Interviewer: The target is a bacterial DUF3800 domain-containing protein, or possibly one domain of it: MYLVYCDESGDDGYPYYSSELFVLTSIYMHDLSWKQNYDKMVNFRRKLKRDYGFPIKLEFHTKAFLTDKKPYRQFNWTENEKKQILYDLFNFIASLDIKIINTIINKKKIISPDYRVLETAVTYGTQRIENDLNQYCDKCVYDNICSECNFLIITDEGRIGKMRKVTRKIQKINYIPSKYGNPYHKEVKRIIEDLLPKNSKESYFLQVSDAIAYIVYLHVLINFNKGKLPNRVANKININDIANLLGIIRNRINFKAGPQNEFGLVIYPR

The starting nanobody, numbered sequentially along its chain, is: QVQLVESGGGLVQAEGSLRLSCLVSGDTDLNHVLGWYRQAPGKQREFVARINGRDTTFYADSVRGRFTISKDNSKKTLYLQMGSLQPEDTAVYYCRLTLEELYWGQGTQVTVSS

The two are predicted to dock like this:
Amino acid sequence: MYLVYCDESGDDGYPYYSSELFVLTSIYMHDLSWKQNYDKMVNFRRKLKRDYGFPIKLEFHTKAFLTDKKPYRQFNWTENEKKQILYDLFNFIASLDIKIINTIINKKKIISPDYRVLETAVTYGTQRIENDLNQYCDKCVYDNICSECNFLIITDEGRIGKMRKVTRKIQKINYIPSKYGNPYHKEVKRIIEDLLPKNSKESYFLQVSDAIAYIVYLHVLINFNKGKLPNRVANKININDIANLLGIIRNRINFKAGPQNEFGLVIYPR
Amino acid sequence: QVQLVESGGGLVQAEGSLRLSCLVSGDTDLNHVLGWYRQAPGKQREFVARINGRDTTFYADSVRGRFTISKDNSKKTLYLQMGSLQPEDTAVYYCRLTLEELYWGQGTQVTVSS
């Protein structure tokens, strides 16, 4: 069974929004890899504490870190130290036994006034995960019962109500009329359970998804929407650093999910 | 509990030298990030120098080449050797140890007369 950790960058609002983009990043791993990945994470956090004084229990919230919000401001890292911490984080991410899917809704390209930003992102993201994992069901030794392509979704508490509503809609939980016999169409059938809420302060893997989502957000903002880096971000990293960071994790990206570009991004509208 | 006590501050002439010490007591060693910070009257506290758990050193641009951070693990003491002191270096100097929380000393006054 696979574990999926997803997090977002940008607001899901439309037609009224504060962000041009909504990014949904999913990292997923086989449950047998979870302990090894967790041990690597613990060792990485010990390295950050040793080298930079980044506390082990302090949440790594990438946007807040790069924009010098509390509590990060009190540590007085130089701009070059913050850049190096971010590179160390992405080198660490590349070492994990995970796959990555980035789904982006570009609100500047939306035509329909009724566009469902969150529903669209979750639907396409989960379809890409299921499509990738279905290959393992084709190779299952248990032809009648296969669990190798099933997955759980873990997400941050802050959006759990909306995320559950959308996920239940695509899971067919709301479609099955048990009274009348025949099964209905299943849009996504490999998701097990409702979305599981977790506090991002207590989940290193949600913090990984957060980091990737923000760097993808910045990449798409600059390269697809002709935007600029926020001033506080620009004094630490430039356009080349963003491409380098995505290049570092390139070997973990599911490129079959994204037909469009160098980093396998799943961008909608098309 | 962890405590930090600075010493070695005082009055010195411009171009002079001082060595600050920070004694770390409590249940910890010095294989962590330690640093020196300073605050001049009416200004915000600013970074001066830092040493990490791999003994890599970092300096503010204003002190690079004039100040040297070091530590002695056996004495549980952090040092700041300050050379070529200028009136602009006049401040209260604080040591800091970074664990899961930030631990500060009470500070030592350095005054550089012209």

Designer: All structures and binding effects here are computed predictions, not experimental measurements.

Interviewer: What happens with R54E in the binder's CDR2 and L99G in CDR3?

Designer: Predicted affinity falls. In the starting design, Arg54 forms a salt bridge with the target's Asp51, though it also lies against the like-charged target Arg50. Leu99 only grazes the target's Lys49 and Pro55. Glutamate could repel Asp51 and glycine could loosen CDR3, but the variant has no reliable pose in which to check either idea.

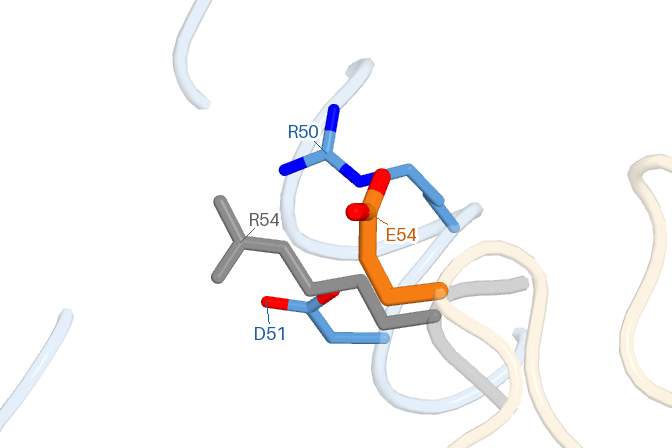
R54E near target Arg50 and Asp51, with the old side chain gray, the new one orange and target residues blue. Throughout, dashed lines are the polar contacts of just the one model drawn; the text goes by what most predictions agree on, which may be fewer bonds.

Interviewer: What about L99M with E100D, both in CDR3?

Designer: That variant comes out far behind in the prediction, and its placement is uncertain. Leu99 contributes little direct contact, but Glu100 pairs with the target's Lys49, rests against its Pro55, Ile56 and Lys57, and hydrogen-bonds to the backbone of the latter two. Aspartate is one carbon shorter and may fit that loop less well, although methionine could share the blame.

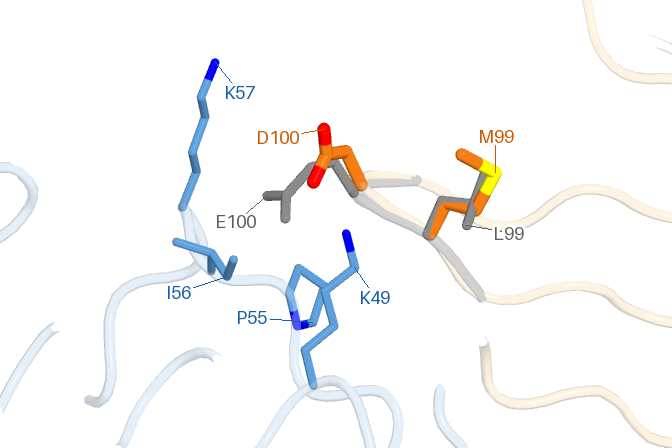
E100D and L99M with target Lys49, Pro55, Ile56 and Lys57.

Interviewer: How do G53Q and R54H fare in CDR2?

Designer: Predicted affinity falls sharply, and no dependable pose emerges. The binder's Gly53 makes a backbone hydrogen bond with Arg50 on a target helix, a close approach that may leave little room for glutamine. Histidine, shorter than arginine and mostly uncharged, would probably weaken the pairing with the target's Asp51.

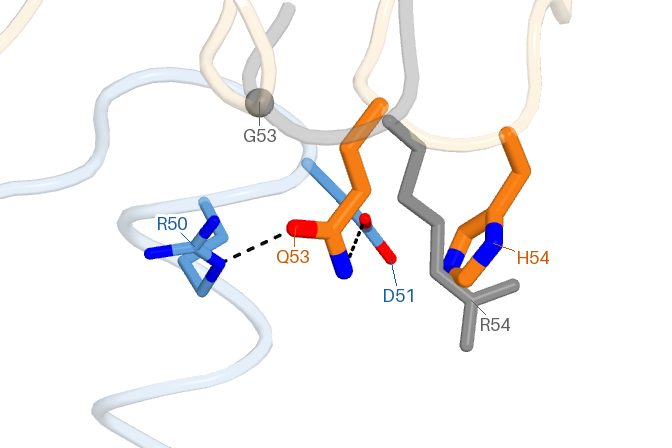
R54H and G53Q beside target Arg50 and Asp51.

Interviewer: And E100G with L102I in CDR3?

Designer: The pair lands far behind in the prediction, with no clear binding geometry. Glycine removes the whole side chain that Glu100 lays along the target's loop. Leu102 nestles against the target's Gln74 and Phe75, and isoleucine, which branches closer to the backbone, may sit differently there.

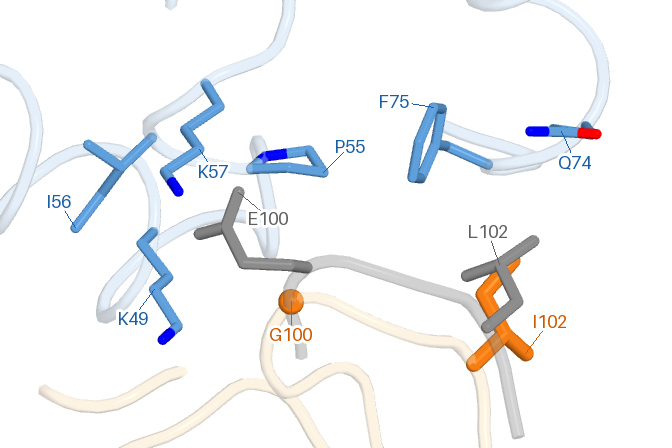
E100G and L102I with target Lys49, Pro55, Ile56, Lys57, Gln74 and Phe75.

Interviewer: Suppose we combine V33T in CDR1 with L99I.

Designer: Predicted affinity falls a long way. Val33 touches the target's Tyr52 and Gly53, and threonine puts a hydroxyl into that nonpolar contact. Isoleucine might constrain the CDR3 backbone. With the pose unresolved, the contacts cannot explain such a large drop from conservative changes.

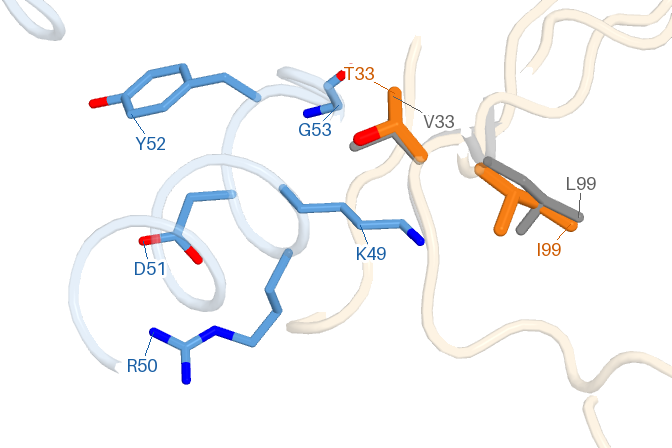
V33T and L99I laid onto the starting design's pose, near target Lys49, Arg50, Asp51, Tyr52 and Gly53.

Interviewer: What does F58Y in CDR2 do alongside E100D?

Designer: It leaves the variant behind in the prediction. Phe58 leans on the target's Glu81, and tyrosine keeps the ring while adding a hydroxyl, but there is no trustworthy pose to show where it goes. Shortening Glu100 may again be costly.

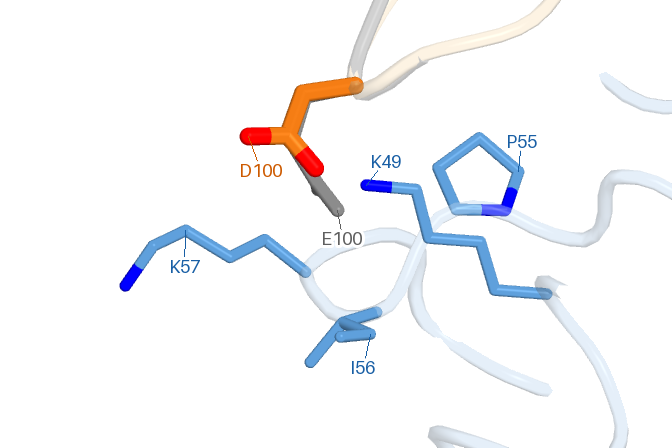
E100D near target Lys49, Pro55, Ile56 and Lys57.

Interviewer: How about F58R with the CDR3 change T98V?

Designer: Predicted affinity rises, so both changes carry forward as the current lead. Where Phe58 only touched the target's Glu81, Arg58 hydrogen-bonds to the target's Asn76 backbone and lies against Thr78. Thr98 contacted the target's Gly53 and Phe75, while Val98 contacts Gly53 and Pro55. Arginine plausibly suits the polar loop and valine the nonpolar proline, but neither change is isolated.

The surroundings shift too. Leu99 and Glu100 gain backbone-to-backbone hydrogen bonds with the target's Ile56, and framework Phe47 replaces Tyr37 against the target's Asn76. Val33 loses contact with the target's Tyr52, and Arg54 no longer presses on its Arg50.

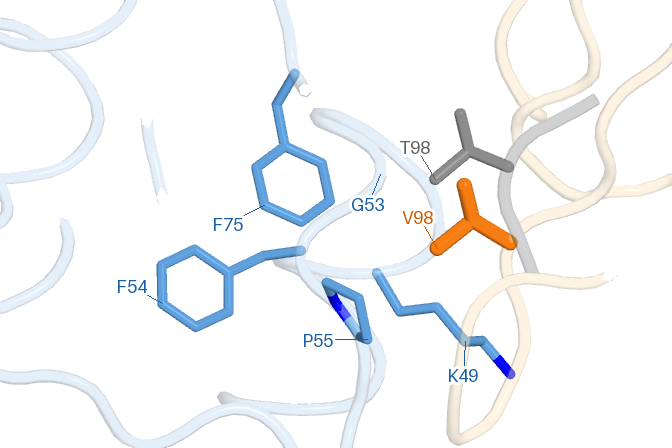
T98V among target Lys49, Gly53, Phe54, Pro55 and Phe75.

Interviewer: On that lead, what comes of N52Y in CDR2 plus L99I?

Designer: A steep fall in predicted affinity, without a credible pose. Asn52 sits against the target's Asp51 and hydrogen-bonds to its backbone, a spot where tyrosine may be too bulky. Isoleucine could also disturb the backbone bond from position 99 to the target's Ile56.

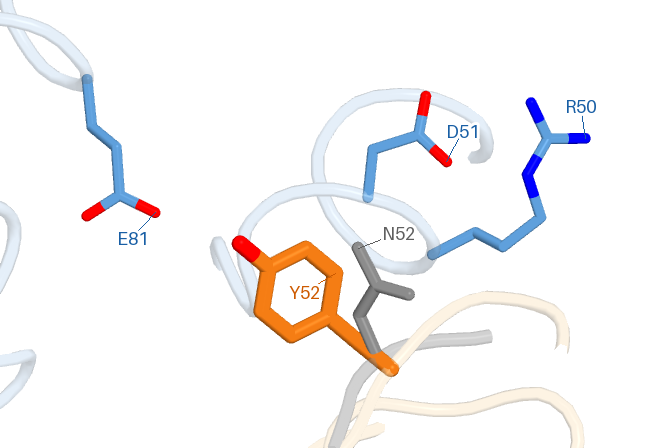
N52Y laid onto the current lead's pose, with target Arg50, Asp51 and Glu81.

Interviewer: What if V98T restores the threonine, together with E100D?

Designer: The variant comes out behind the current lead in the prediction. Thr98 trades the target's Pro55 for Phe75. Asp100 forms a salt bridge with the target's Lys49, but lacks Glu100's backbone bonds to Ile56 and Lys57. Leu99 loses its backbone bond too, Arg58 leaves the target's Thr78, and several contacts revert to the starting pattern. I infer that the salt bridge does not make up for the lost grip on the loop.

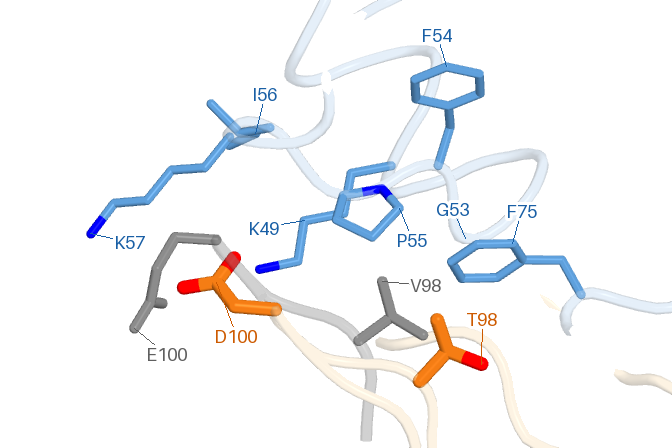
E100D and V98T with target Lys49, Gly53, Phe54, Pro55, Ile56, Lys57 and Phe75.

Interviewer: Where do V33E and L99D leave things?

Designer: Behind in the prediction. Glu33 still touches the target's Gly53, as valine does. Asp99 keeps the backbone bond to the target's Ile56 and adds a salt bridge with its Lys49, which the binder's His32 now hydrogen-bonds to as well. These gains don't explain the decline, though stripping water from the new carboxylates may cost more than they return.

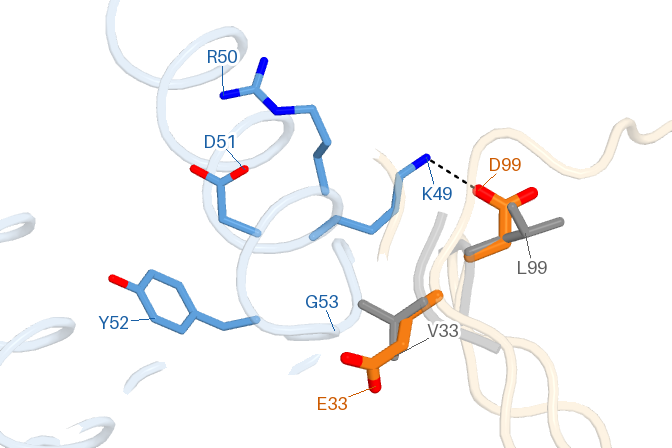
V33E and L99D near target Lys49, Arg50, Asp51, Tyr52 and Gly53.

Interviewer: And L99V with E100W?

Designer: Predicted affinity falls heavily, and the binder cannot be placed with confidence. In the current lead, these positions pair their backbone with the target's Ile56 and Lys57. A branched valine beside a large tryptophan may be hard to accommodate in that arrangement.

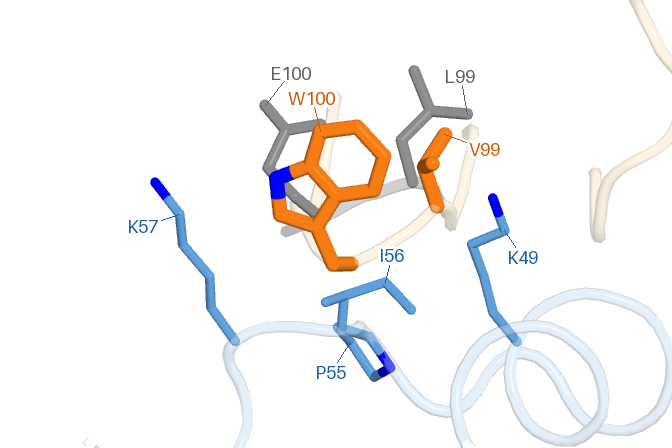
E100W and L99V laid onto the current lead's pose, beside target Lys49, Pro55, Ile56 and Lys57.

Interviewer: What do L99M and E100D do in this newer background?

Designer: They come out behind in the prediction, this time with a defined pose. Met99 preserves the backbone bond to the target's Ile56. Asp100 keeps its packing and backbone bond with the target's Lys57 and adds a salt bridge there, but loses the bond to Ile56. His32 gains a hydrogen bond to the target's Lys49. Again, a new charge pair accompanies poorer backbone pairing, which suggests the pairing matters more.

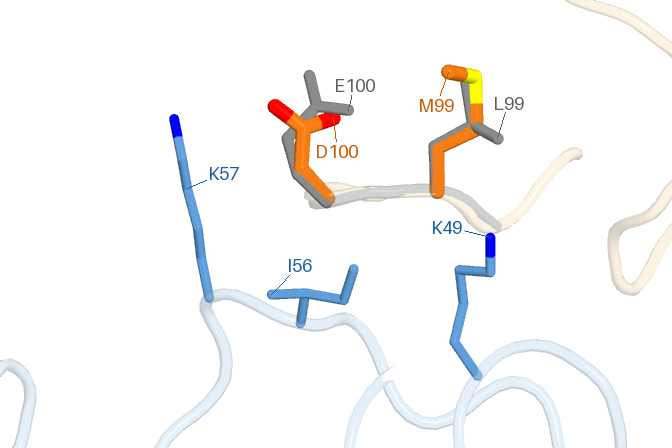
E100D and L99M with target Lys49, Ile56 and Lys57.

Interviewer: What about R50N in the binder's CDR2, with L99Y?

Designer: Predicted affinity falls a great deal, and the pose is uncertain. The binder's Arg50 hydrogen-bonds to the target's Asn76 backbone and forms a salt bridge with its Glu81. Asparagine has neither that reach nor that charge. Tyrosine might also crowd the spot where Leu99 bonds to the target's Ile56.

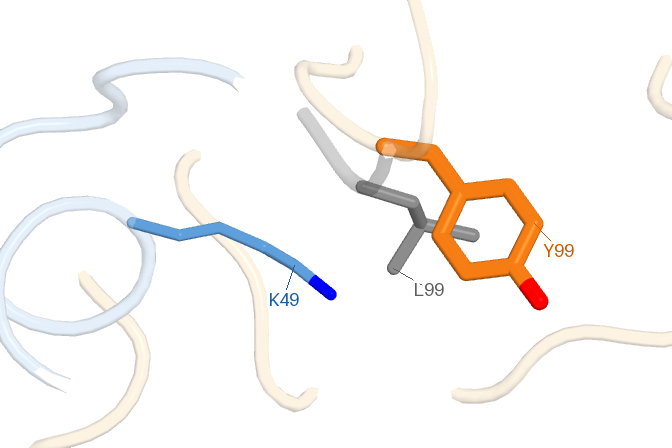
L99Y near target Lys49.

Interviewer: How do R96F and E100Q fare in CDR3?

Designer: This variant comes out far ahead in the prediction and becomes the current lead. Arg96 hydrogen-bonded to the target's Gln74 backbone, whereas Phe96 makes no lasting target contact, and framework Tyr37 now bonds to that backbone instead. Gln100 retains the backbone bonds to the target's Ile56 and Lys57 and packs against both, where glutamate packed only against Lys57. His32 also hydrogen-bonds to the target's Lys49.

Glutamine keeps glutamate's length without its charge, and removing Arg96 may spare the cost of burying another charge. The gain cannot be assigned to either change alone.

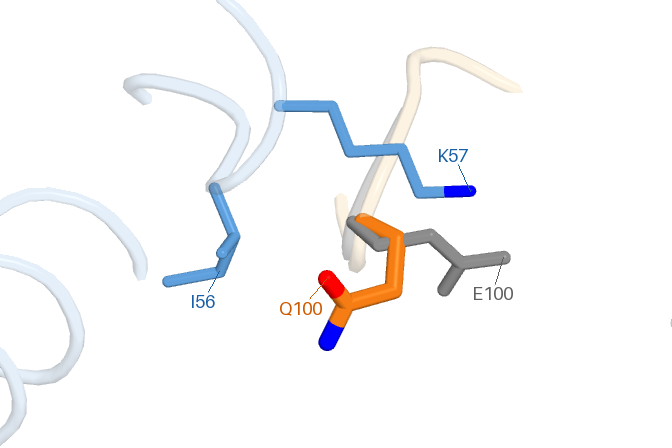
E100Q against target Ile56 and Lys57.

Interviewer: Which design is best overall?

Designer: That one, carrying F58R, R96F, T98V and E100Q. It comes out far ahead of the start in the prediction, with a confidently modelled interface.

Its sequence is: QVQLVESGGGLVQAEGSLRLSCLVSGDTDLNHVLGWYRQAPGKQREFVARINGRDTTRYADSVRGRFTISKDNSKKTLYLQMGSLQPEDTAVYYCFLVLQELYWGQGTQVTVSS

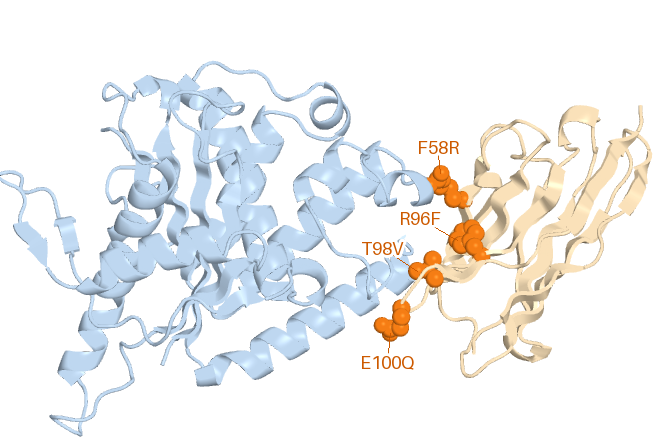
The whole final complex, with the target pale blue, the binder pale orange and side chains that differ from the start as orange spheres.

Interviewer: So what does this target want from a binder?

Designer: The predictions favor a CDR3 that pairs its backbone with the target's Ile56 and Lys57. That goes with a small nonpolar Val98 against the target's Gly53 and Pro55, leucine at 99, and a long, neutral Gln100. Phe96 accompanies these without steady contact, while Leu102 covers the target's Gln74 and Phe75.

In CDR2, they favor arginines at 50 and 58, both paired with the target's Glu81 in the final model. Compact Asn52 and Gly53 meet the backbone of the target's helix, and Arg54 pairs with its Asp51. Nearby, His32 and Tyr37 supply hydrogen bonds, and Val33 and Phe47 add packing.

The predictions disfavor replacing Leu99, putting aspartate, glycine or tryptophan at 100, enlarging 52 or 53, making 33 polar, and giving up the arginines at 50 or 54. Since every change came with a partner, these preferences are inferences. Extra salt bridges to the target's lysines are not enough to lift predicted affinity, especially when backbone pairing is lost.